Scientist: The target is a DksA C4-type domain-containing protein from the Patescibacteria group.

Its sequence is: MSIIDDIKSAAEVLRKADNIELYQKLLTAQKQALEIMEENRNLKEENRNLLKKIKIKGDMYLRNDAYWGSKDGKEEGPFCTRCLNVESIPVLLHQQGNPAYYQCPNCKSSIKARPELDQPIVAKKFNPFNNGYDL

The starting minibinder is: MHRLRRANRREQREIRSLLRKGKITERGAKVLSELVTIFFEVAVIALKKFEHKHHDHHSVDEKEDELVREMTRRANNLIRDLIQ

Predicted starting complex, target first:
Amino acid sequence: MSIIDDIKSAAEVLRKADNIELYQKLLTAQKQALEIMEENRNLKEENRNLLKKIKIKGDMYLRNDAYWGSKDGKEEGPFCTRCLNVESIPVLLHQQGNPAYYQCPNCKSSIKARPELDQPIVAKKFNPFNNGYDL
Amino acid sequence: MHRLRRANRREQREIRSLLRKGKITERGAKVLSELVTIFFEVAVIALKKFEHKHHDHHSVDEKEDELVREMTRRANNLIRDLIQ
Repeated sequence: MSIIDDIKSAAEVLRKADNIELYQKLLTAQKQALEIMEENRNLKEENRNLLKKIKIKGDMYLRNDAYWGSKDGKEEGPFCTRCLNVESIPVLLHQQGNPAYYQCPNCKSSIKARPELDQPIVAKKFNPFNNGYDL
Repeated sequence: MHRLRRANRREQREIRSLLRKGKITERGAKVLSELVTIFFEVAVIALKKFEHKHHDHHSVDEKEDELVREMTRRANNLIRDLIQ
């Protein structure tokens, strides 16, 4: 017999005995028990989610304004620092036209996560002693 | 009637033990304690109604033992469900 049936059976006895005070106490206590059960379930889910987020961040390191992780000896990332620090969401950054630069698809922030890949603009040098014909 | 009271005290000690072990909150213990007490008070009402109809001490003792077993089962199920 379920707990709902047990409480219903007790409530019927109290109703038939015209014990209004205890009947109302039973109904109030039942409501509080159900609220506690729902609250406990919600808190367990939140706690599990928070522990997952802590584990993700704890496995990462900060380099070049981005978070980087390691999986099976291979570096993963770069991940957005703003989204991880503020929202606890690991968002993989998207490489831009200049491969040194990455942009977050979530918060749109841009960073130089791989400066070794930077592609500077190269300008042709003008030589004034050359009469200008050989530019 | 003393058996019902002794069974309620046993269940109340279990609830206090769970609170001390951190298995339930103080709010949860208060609600459990009230619900368990109400179950045993319902049993007292049922036993008194049975005593009114039956004057035989043997039958009343058997009825009280039955109520103790049933209310203990209900109390234990409630405690289990609240601590998941």

Colleague: All structures and outcomes here are computed predictions, untested by experiment.

Scientist: In what direction, if any, would F39R move predicted binding to the target?

Colleague: Sharply downward. Phe39, on the binder's second helix, rests against target Asp6, Ile7 and Ala10. Arginine only grazes that patch, and binder Arg73 loses its salt bridge to Asp6. Despite the nearby acid, the site seems to need a hydrophobic ring more than a positive charge. The starting design remains the incumbent.

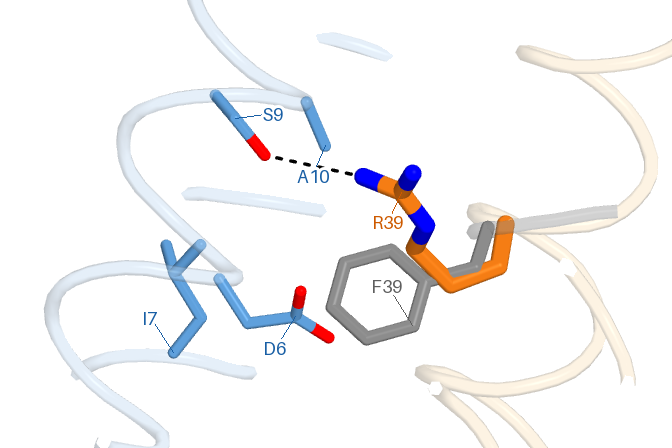
F39R beside target Asp6, Ile7, Ser9 and Ala10, with the old side chain gray, the new one orange and target residues blue. Here and below, any dashes link polar atoms that lie close in one sampled model; the text goes by what most predictions agree on, which may be fewer bonds.

Scientist: What is the expected affinity change for T72I with Q84N?

Colleague: An increase, so this becomes the incumbent. Position 72, on the binder's third helix, has no lasting target contact as threonine or isoleucine. The terminal residue 84 only brushes target Asn40 and Lys44 in either form. The contacts don't explain the gain, and neither mutation can be credited alone.

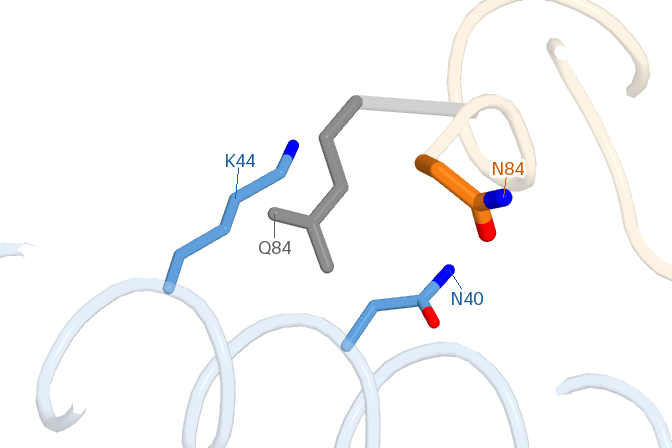
Q84N near target Asn40 and Lys44, with the old binder laid onto the new pose.

Scientist: Is modelled binding preserved with E41Y and I83E?

Colleague: Yes, essentially preserved. On the second helix, tyrosine leans against target Leu22 as glutamate does. Position 83, in the binder's tail, stays at the fringe of target Asn40 and Lys44. Binder Phe39 loses contact with target Ile7 at no evident net cost. The incumbent stays.

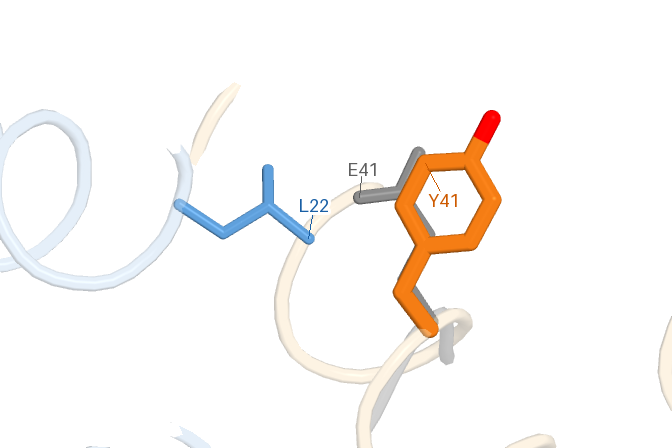
E41Y beside target Leu22.

Scientist: Is predicted binding gained or reduced with V31D and I45D?

Colleague: Greatly reduced, and the binder can no longer be placed reliably. In the incumbent's second helix, Val31 nestles against target Gln32, Ala33 and Ile36, while Ile45 skims Val13, Leu14, Ala17 and Asn19. Putting charges against these largely nonpolar surfaces is probably costly, though the trial can't apportion the damage.

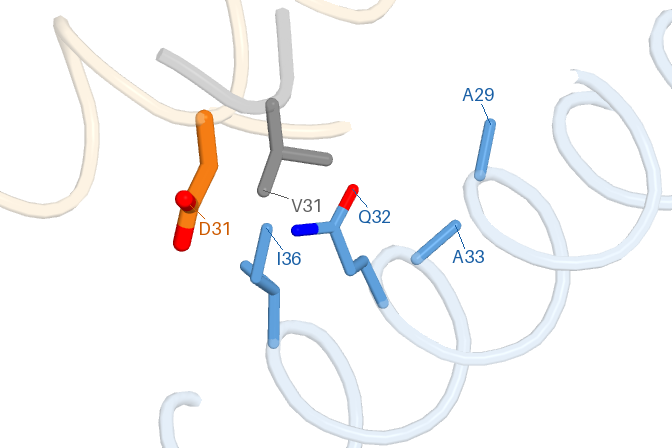
V31D with target Ala29, Gln32, Ala33 and Ile36.

Scientist: Does R27I make this a weaker binder in the predictions?

Colleague: Yes, weaker. Arg27, on the second helix, lies along target Ile36 and forms salt bridges with Glu35 and Glu39. Isoleucine hardly reaches Ile36 and can't pair with either acid, which likely explains the drop. A new backbone hydrogen bond between binder Asn84 and target Lys44 doesn't make up for it.

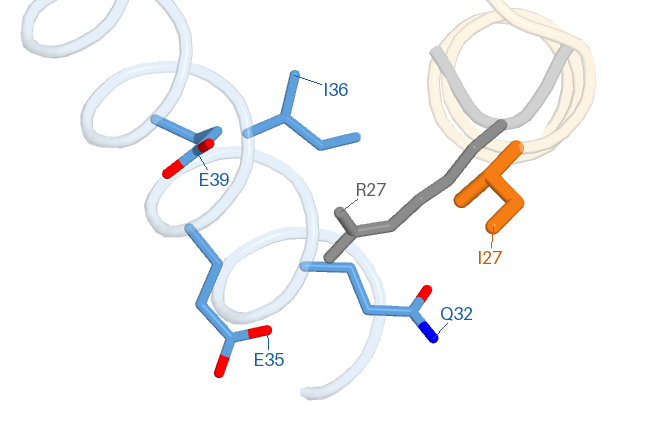
R27I near target Glu35, Ile36 and Glu39.

Scientist: Does N77R represent an improvement in computed binding?

Colleague: No, it's neither better nor worse. Asn77, on the third helix, only grazes target Asp6. Arginine forms a salt bridge there and also contacts target Met1, but binder Arg73 loses its own bridge to Asp6. One ion pair appears to replace another, and the mutation isn't kept.

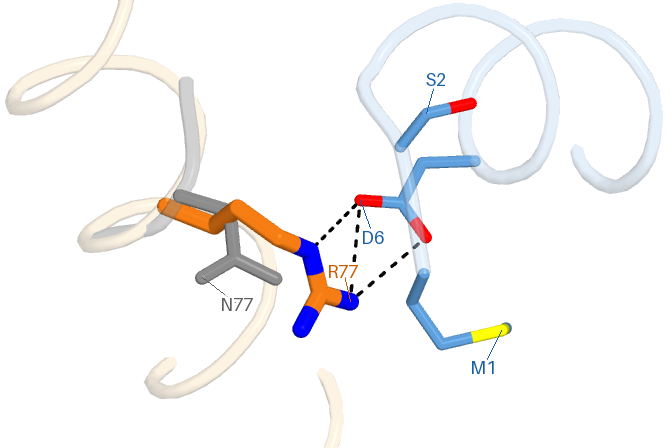
N77R near target Met1, Ser2 and Asp6.

Scientist: Which way, if any, would E34Y with I38M move predicted binding?

Colleague: Steeply downward. Both sit on the second helix, where Glu34 lightly brushes target Ala29 and Gln32, and Ile38 fits against Leu22, Lys25 and Leu26. The variant has no dependable bound arrangement, so its contacts can't be read. Losing isoleucine's branched shape may matter, but so may tyrosine's bulk.

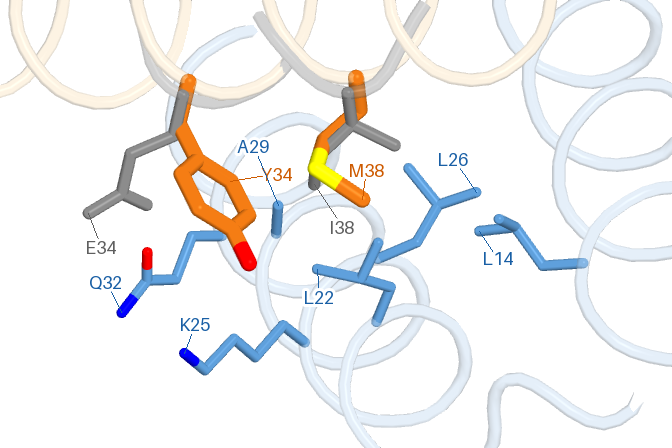
I38M and E34Y with target Leu22, Lys25, Leu26, Ala29 and Gln32.

Scientist: What affinity change is expected for R74F?

Colleague: None to speak of, so the incumbent stands. Arg74, on the third helix, lies against target Asp6 and forms a salt bridge with it. Phenylalanine gives up the bridge but touches both Asp6 and Ile3, and binder Glu70 no longer sits close to Asp6's like charge. These changes may offset each other.

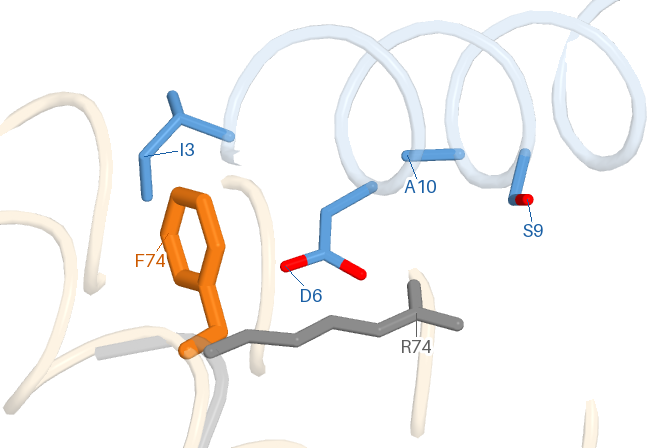
R74F near target Ile3, Asp6, Ser9 and Ala10.

Scientist: Is predicted binding preserved in the V31L variant?

Colleague: No, it's greatly reduced. Leucine keeps valine's contacts with target Gln32 and Ala33 but trades Ile36 for Ala29. Both side chains are hydrophobic, so the likely issue is shape: the longer leucine may fit poorly where the helices meet. Valine stays.

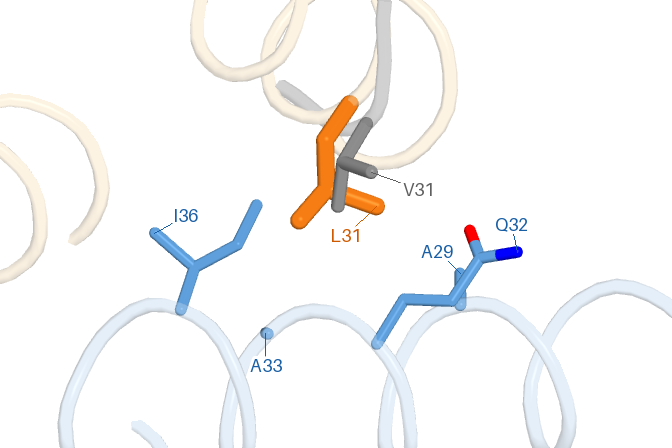
V31L beside target Ala29, Gln32, Ala33 and Ile36.

Scientist: Is modelled binding gained or reduced with E41I?

Colleague: Neither; it's unchanged. Isoleucine meets target Leu22 just as glutamate does, and no other contact shifts. Glutamate's carbon stem may already supply what this contact needs, leaving little for a more hydrophobic residue to add. The incumbent keeps Glu41.

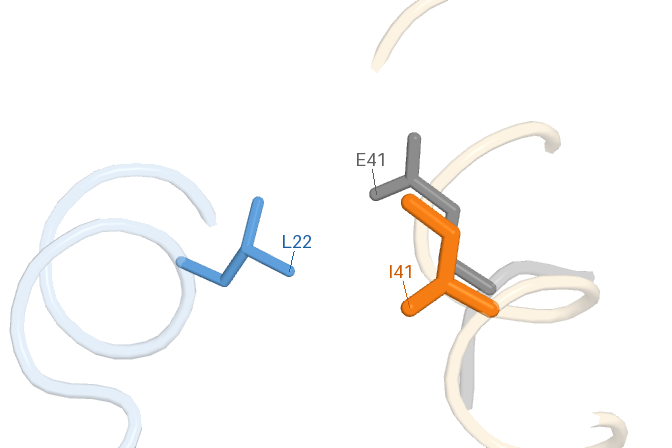
E41I beside target Leu22.

Scientist: Is I45Q predicted to make this a weaker binder?

Colleague: Yes, much weaker. Both isoleucine and glutamine make only glancing contact with target Val13, Leu14, Ala17 and Asn19, so the contacts don't account for a loss this large. One possibility is that isoleucine shelters this mostly nonpolar patch from water in a way a polar amide can't.

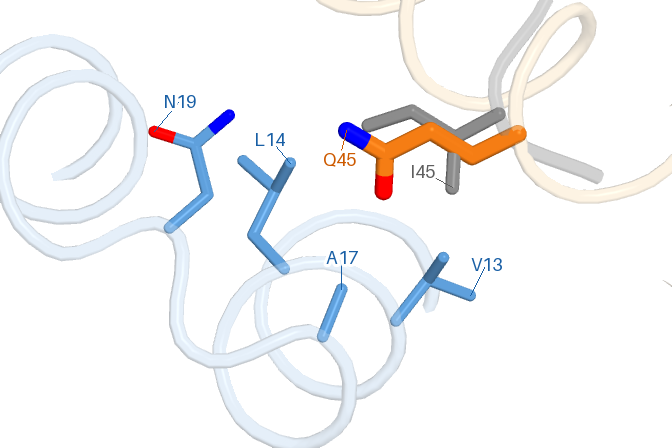
I45Q near target Val13, Leu14, Ala17 and Asn19.

Scientist: Does E41W improve predicted binding?

Colleague: No, it comes out level and isn't kept. Tryptophan also settles against target Leu22. Elsewhere, binder Arg74 swaps its salt bridge to target Asp6 for contact with Ala10, while binder Phe39 loses touch with Asp6 and binder Asn77 gains a hydrogen bond to it. Position 41 seems to have room for very different side chains.

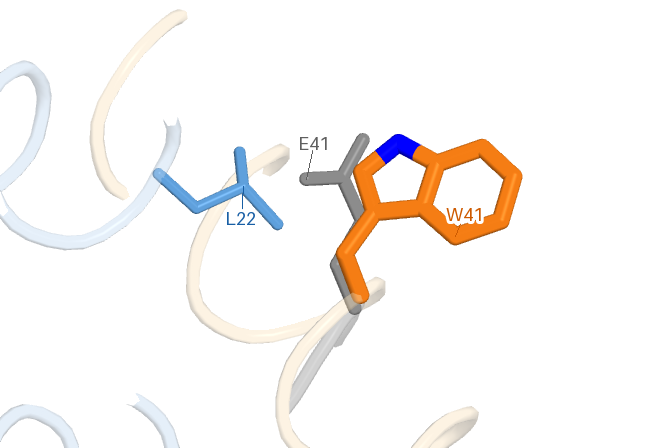
E41W beside target Leu22.

Scientist: In what direction, if any, would L78A move computed binding?

Colleague: Upward, and it joins T72I and Q84N in the incumbent. Alanine keeps leucine's contact from the third helix to target Ile3. Meanwhile binder Leu35 gains contact with target Ile7, and binder Asp81 forms a hydrogen bond to Ile3's backbone. A smaller side chain may let its neighbours settle closer to the target.

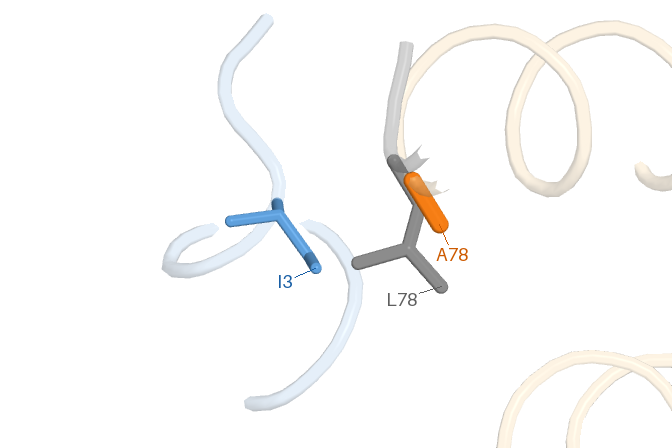
L78A beside target Ile3.

Scientist: What is the expected affinity change for R73K with N77Q?

Colleague: Essentially none. Lysine loses Arg73's salt bridge to target Asp6 and finds no regular partner. At binder position 77, glutamine replaces a hydrogen bond to the backbone of target Met1 with packing against Met1 and Ser2. Those polar contacts look dispensable, or at least replaceable. The incumbent is unchanged.

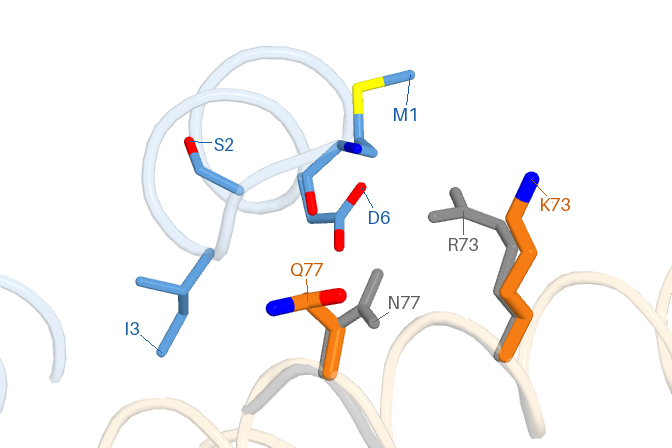
N77Q and R73K near target Met1, Ser2, Ile3 and Asp6.

Scientist: Is modelled binding preserved with F39M and A78V?

Colleague: No, it's heavily reduced. Methionine holds none of Phe39's contacts with target Asp6, Ile7 and Ala10. Valine still touches target Ile3, but binder Asp81 stops packing there, and binder Arg73 loses its salt bridge. Losing the ring is a plausible cause, given F39R, though extra bulk at 78 could contribute.

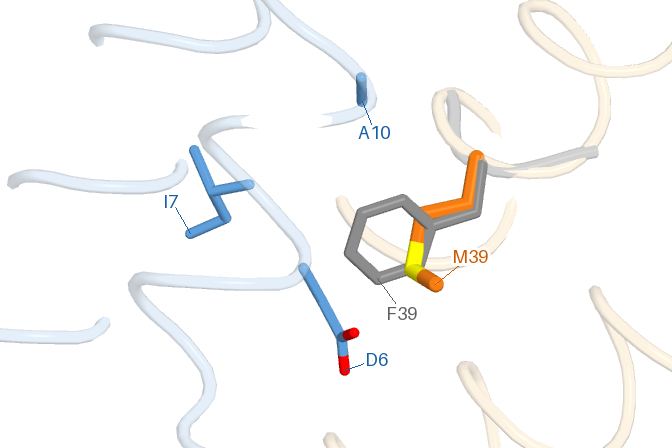
F39M near target Asp6, Ile7 and Ala10.

Scientist: Is predicted binding gained or reduced with L82Q?

Colleague: Reduced. Leu82, at the end of the third helix, sits against target Ala33 and Ile36 and makes a backbone hydrogen bond to Asn40. Glutamine merely brushes Ile36, and binder Asp81 loses its hydrogen bond to target Ile3. This nonpolar patch probably suits leucine better than an amide.

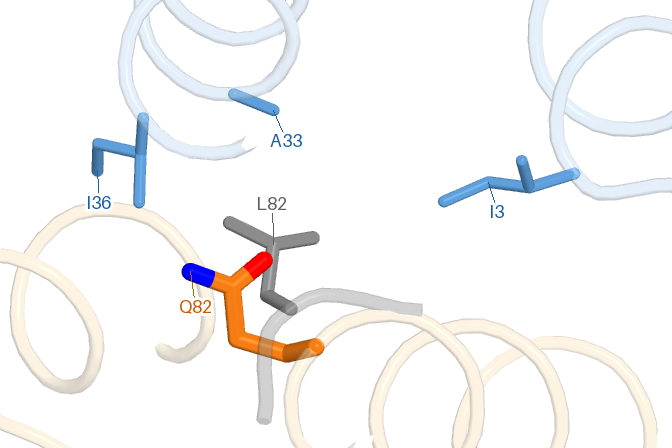
L82Q near target Ile3, Ala33 and Ile36.

Scientist: Do I38K and E41A together weaken computed binding?

Colleague: Yes, severely. Lysine still contacts target Lys25 and Leu26, as isoleucine does, but it brings a positive charge beside another lysine and a hydrophobic leucine. Alanine at 41 almost loses target Leu22. The tolerated replacements at 41 all keep that contact, so either mutation could be responsible.

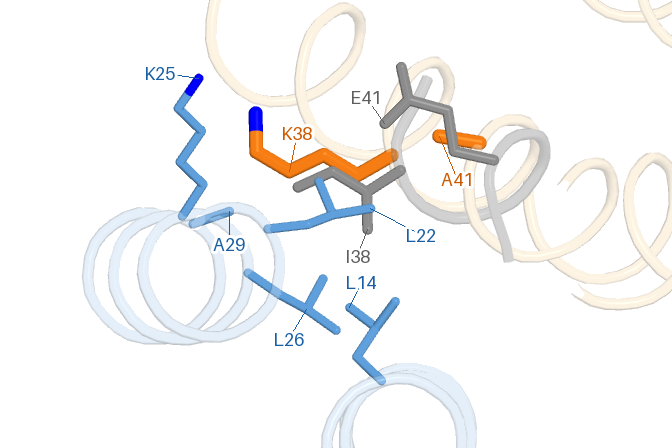
I38K and E41A near target Leu22, Lys25 and Leu26.

Scientist: Does V31A with L82V represent a predicted improvement?

Colleague: No, a large regression. Alanine at 31 retains only target Gln32, and valine at 82 retains only the backbone hydrogen bond to target Asn40. Both let go of target Ala33 and Ile36. Leaving that patch uncovered is the likely cost, though each mutation's share is unknown.

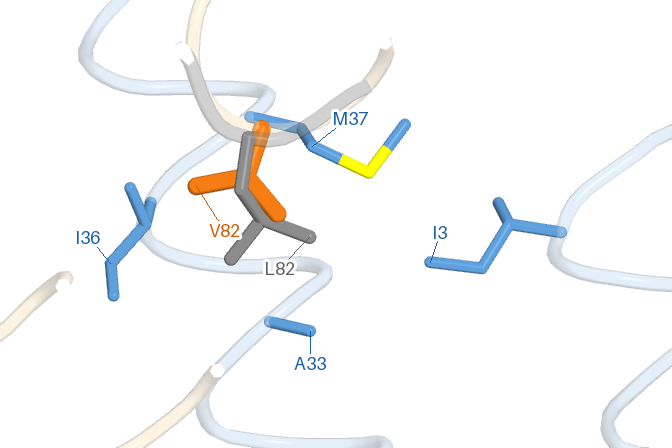
L82V near target Ile3, Ala33, Ile36 and Met37.

Scientist: Which way, if any, would V42F with R74H move modelled binding?

Colleague: Far downward, with no trustworthy placement of the binder. Val42, on the second helix, tucks against target Ala10, Val13 and Leu14, while binder Arg74 pairs with target Asp6. Since R74F gives up that salt bridge harmlessly, crowding by phenylalanine at 42 is the likelier cause, but this trial doesn't isolate it.

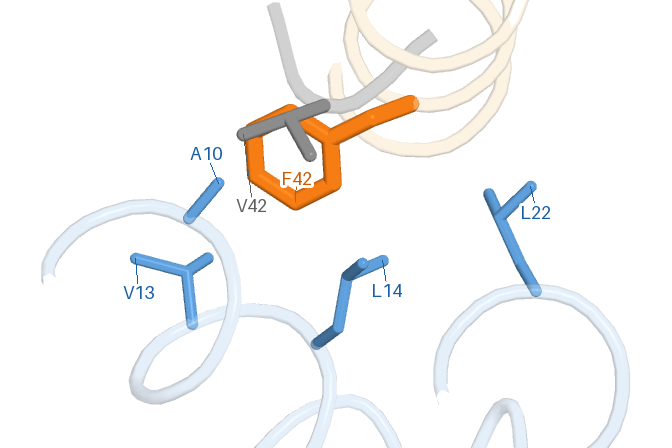
V42F with target Ala10, Val13, Leu14 and Leu22.

Scientist: Which design is best overall?

Colleague: The incumbent carrying T72I, L78A and Q84N. It is predicted to bind better than the start, and its interface is modelled with confidence.

Its sequence is: MHRLRRANRREQREIRSLLRKGKITERGAKVLSELVTIFFEVAVIALKKFEHKHHDHHSVDEKEDELVREMIRRANNAIRDLIN

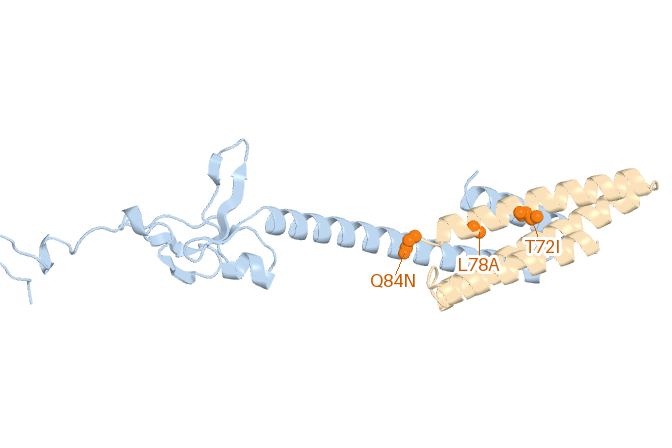
The final complex, with the target pale blue, the binder pale orange and the side chains changed by T72I, L78A and Q84N as orange spheres.

Scientist: So what does this target want from a binder?

Colleague: The predictions favor a closely fitted hydrophobic face on the binder's second helix. That means valine at 31 against target Ala33 and Ile36, leucine at 35 against Ile7 and Ala29, and phenylalanine at 39 over Asp6, Ile7 and Ala10. Isoleucine is favored at 45 despite its light contact. Binder Ile38 and Val42 also look worth keeping, though that evidence comes from paired mutations.

Around that face, the predictions favor arginine at 27 to meet target Glu39, a small residue at 78 beside target Ile3, and leucine at 82 to help cover target Ala33 and Ile36. Binder position 41 accepts varied side chains that reach target Leu22, and positions 73, 74 and 77 can exchange contacts around target Asp6 with little predicted effect.

What they disfavor is putting charged or polar groups on the hydrophobic face, trimming the side chains that cover target Ala33 and Ile36, and adding bulk where the fit is already close, even as little as valine to leucine at 31.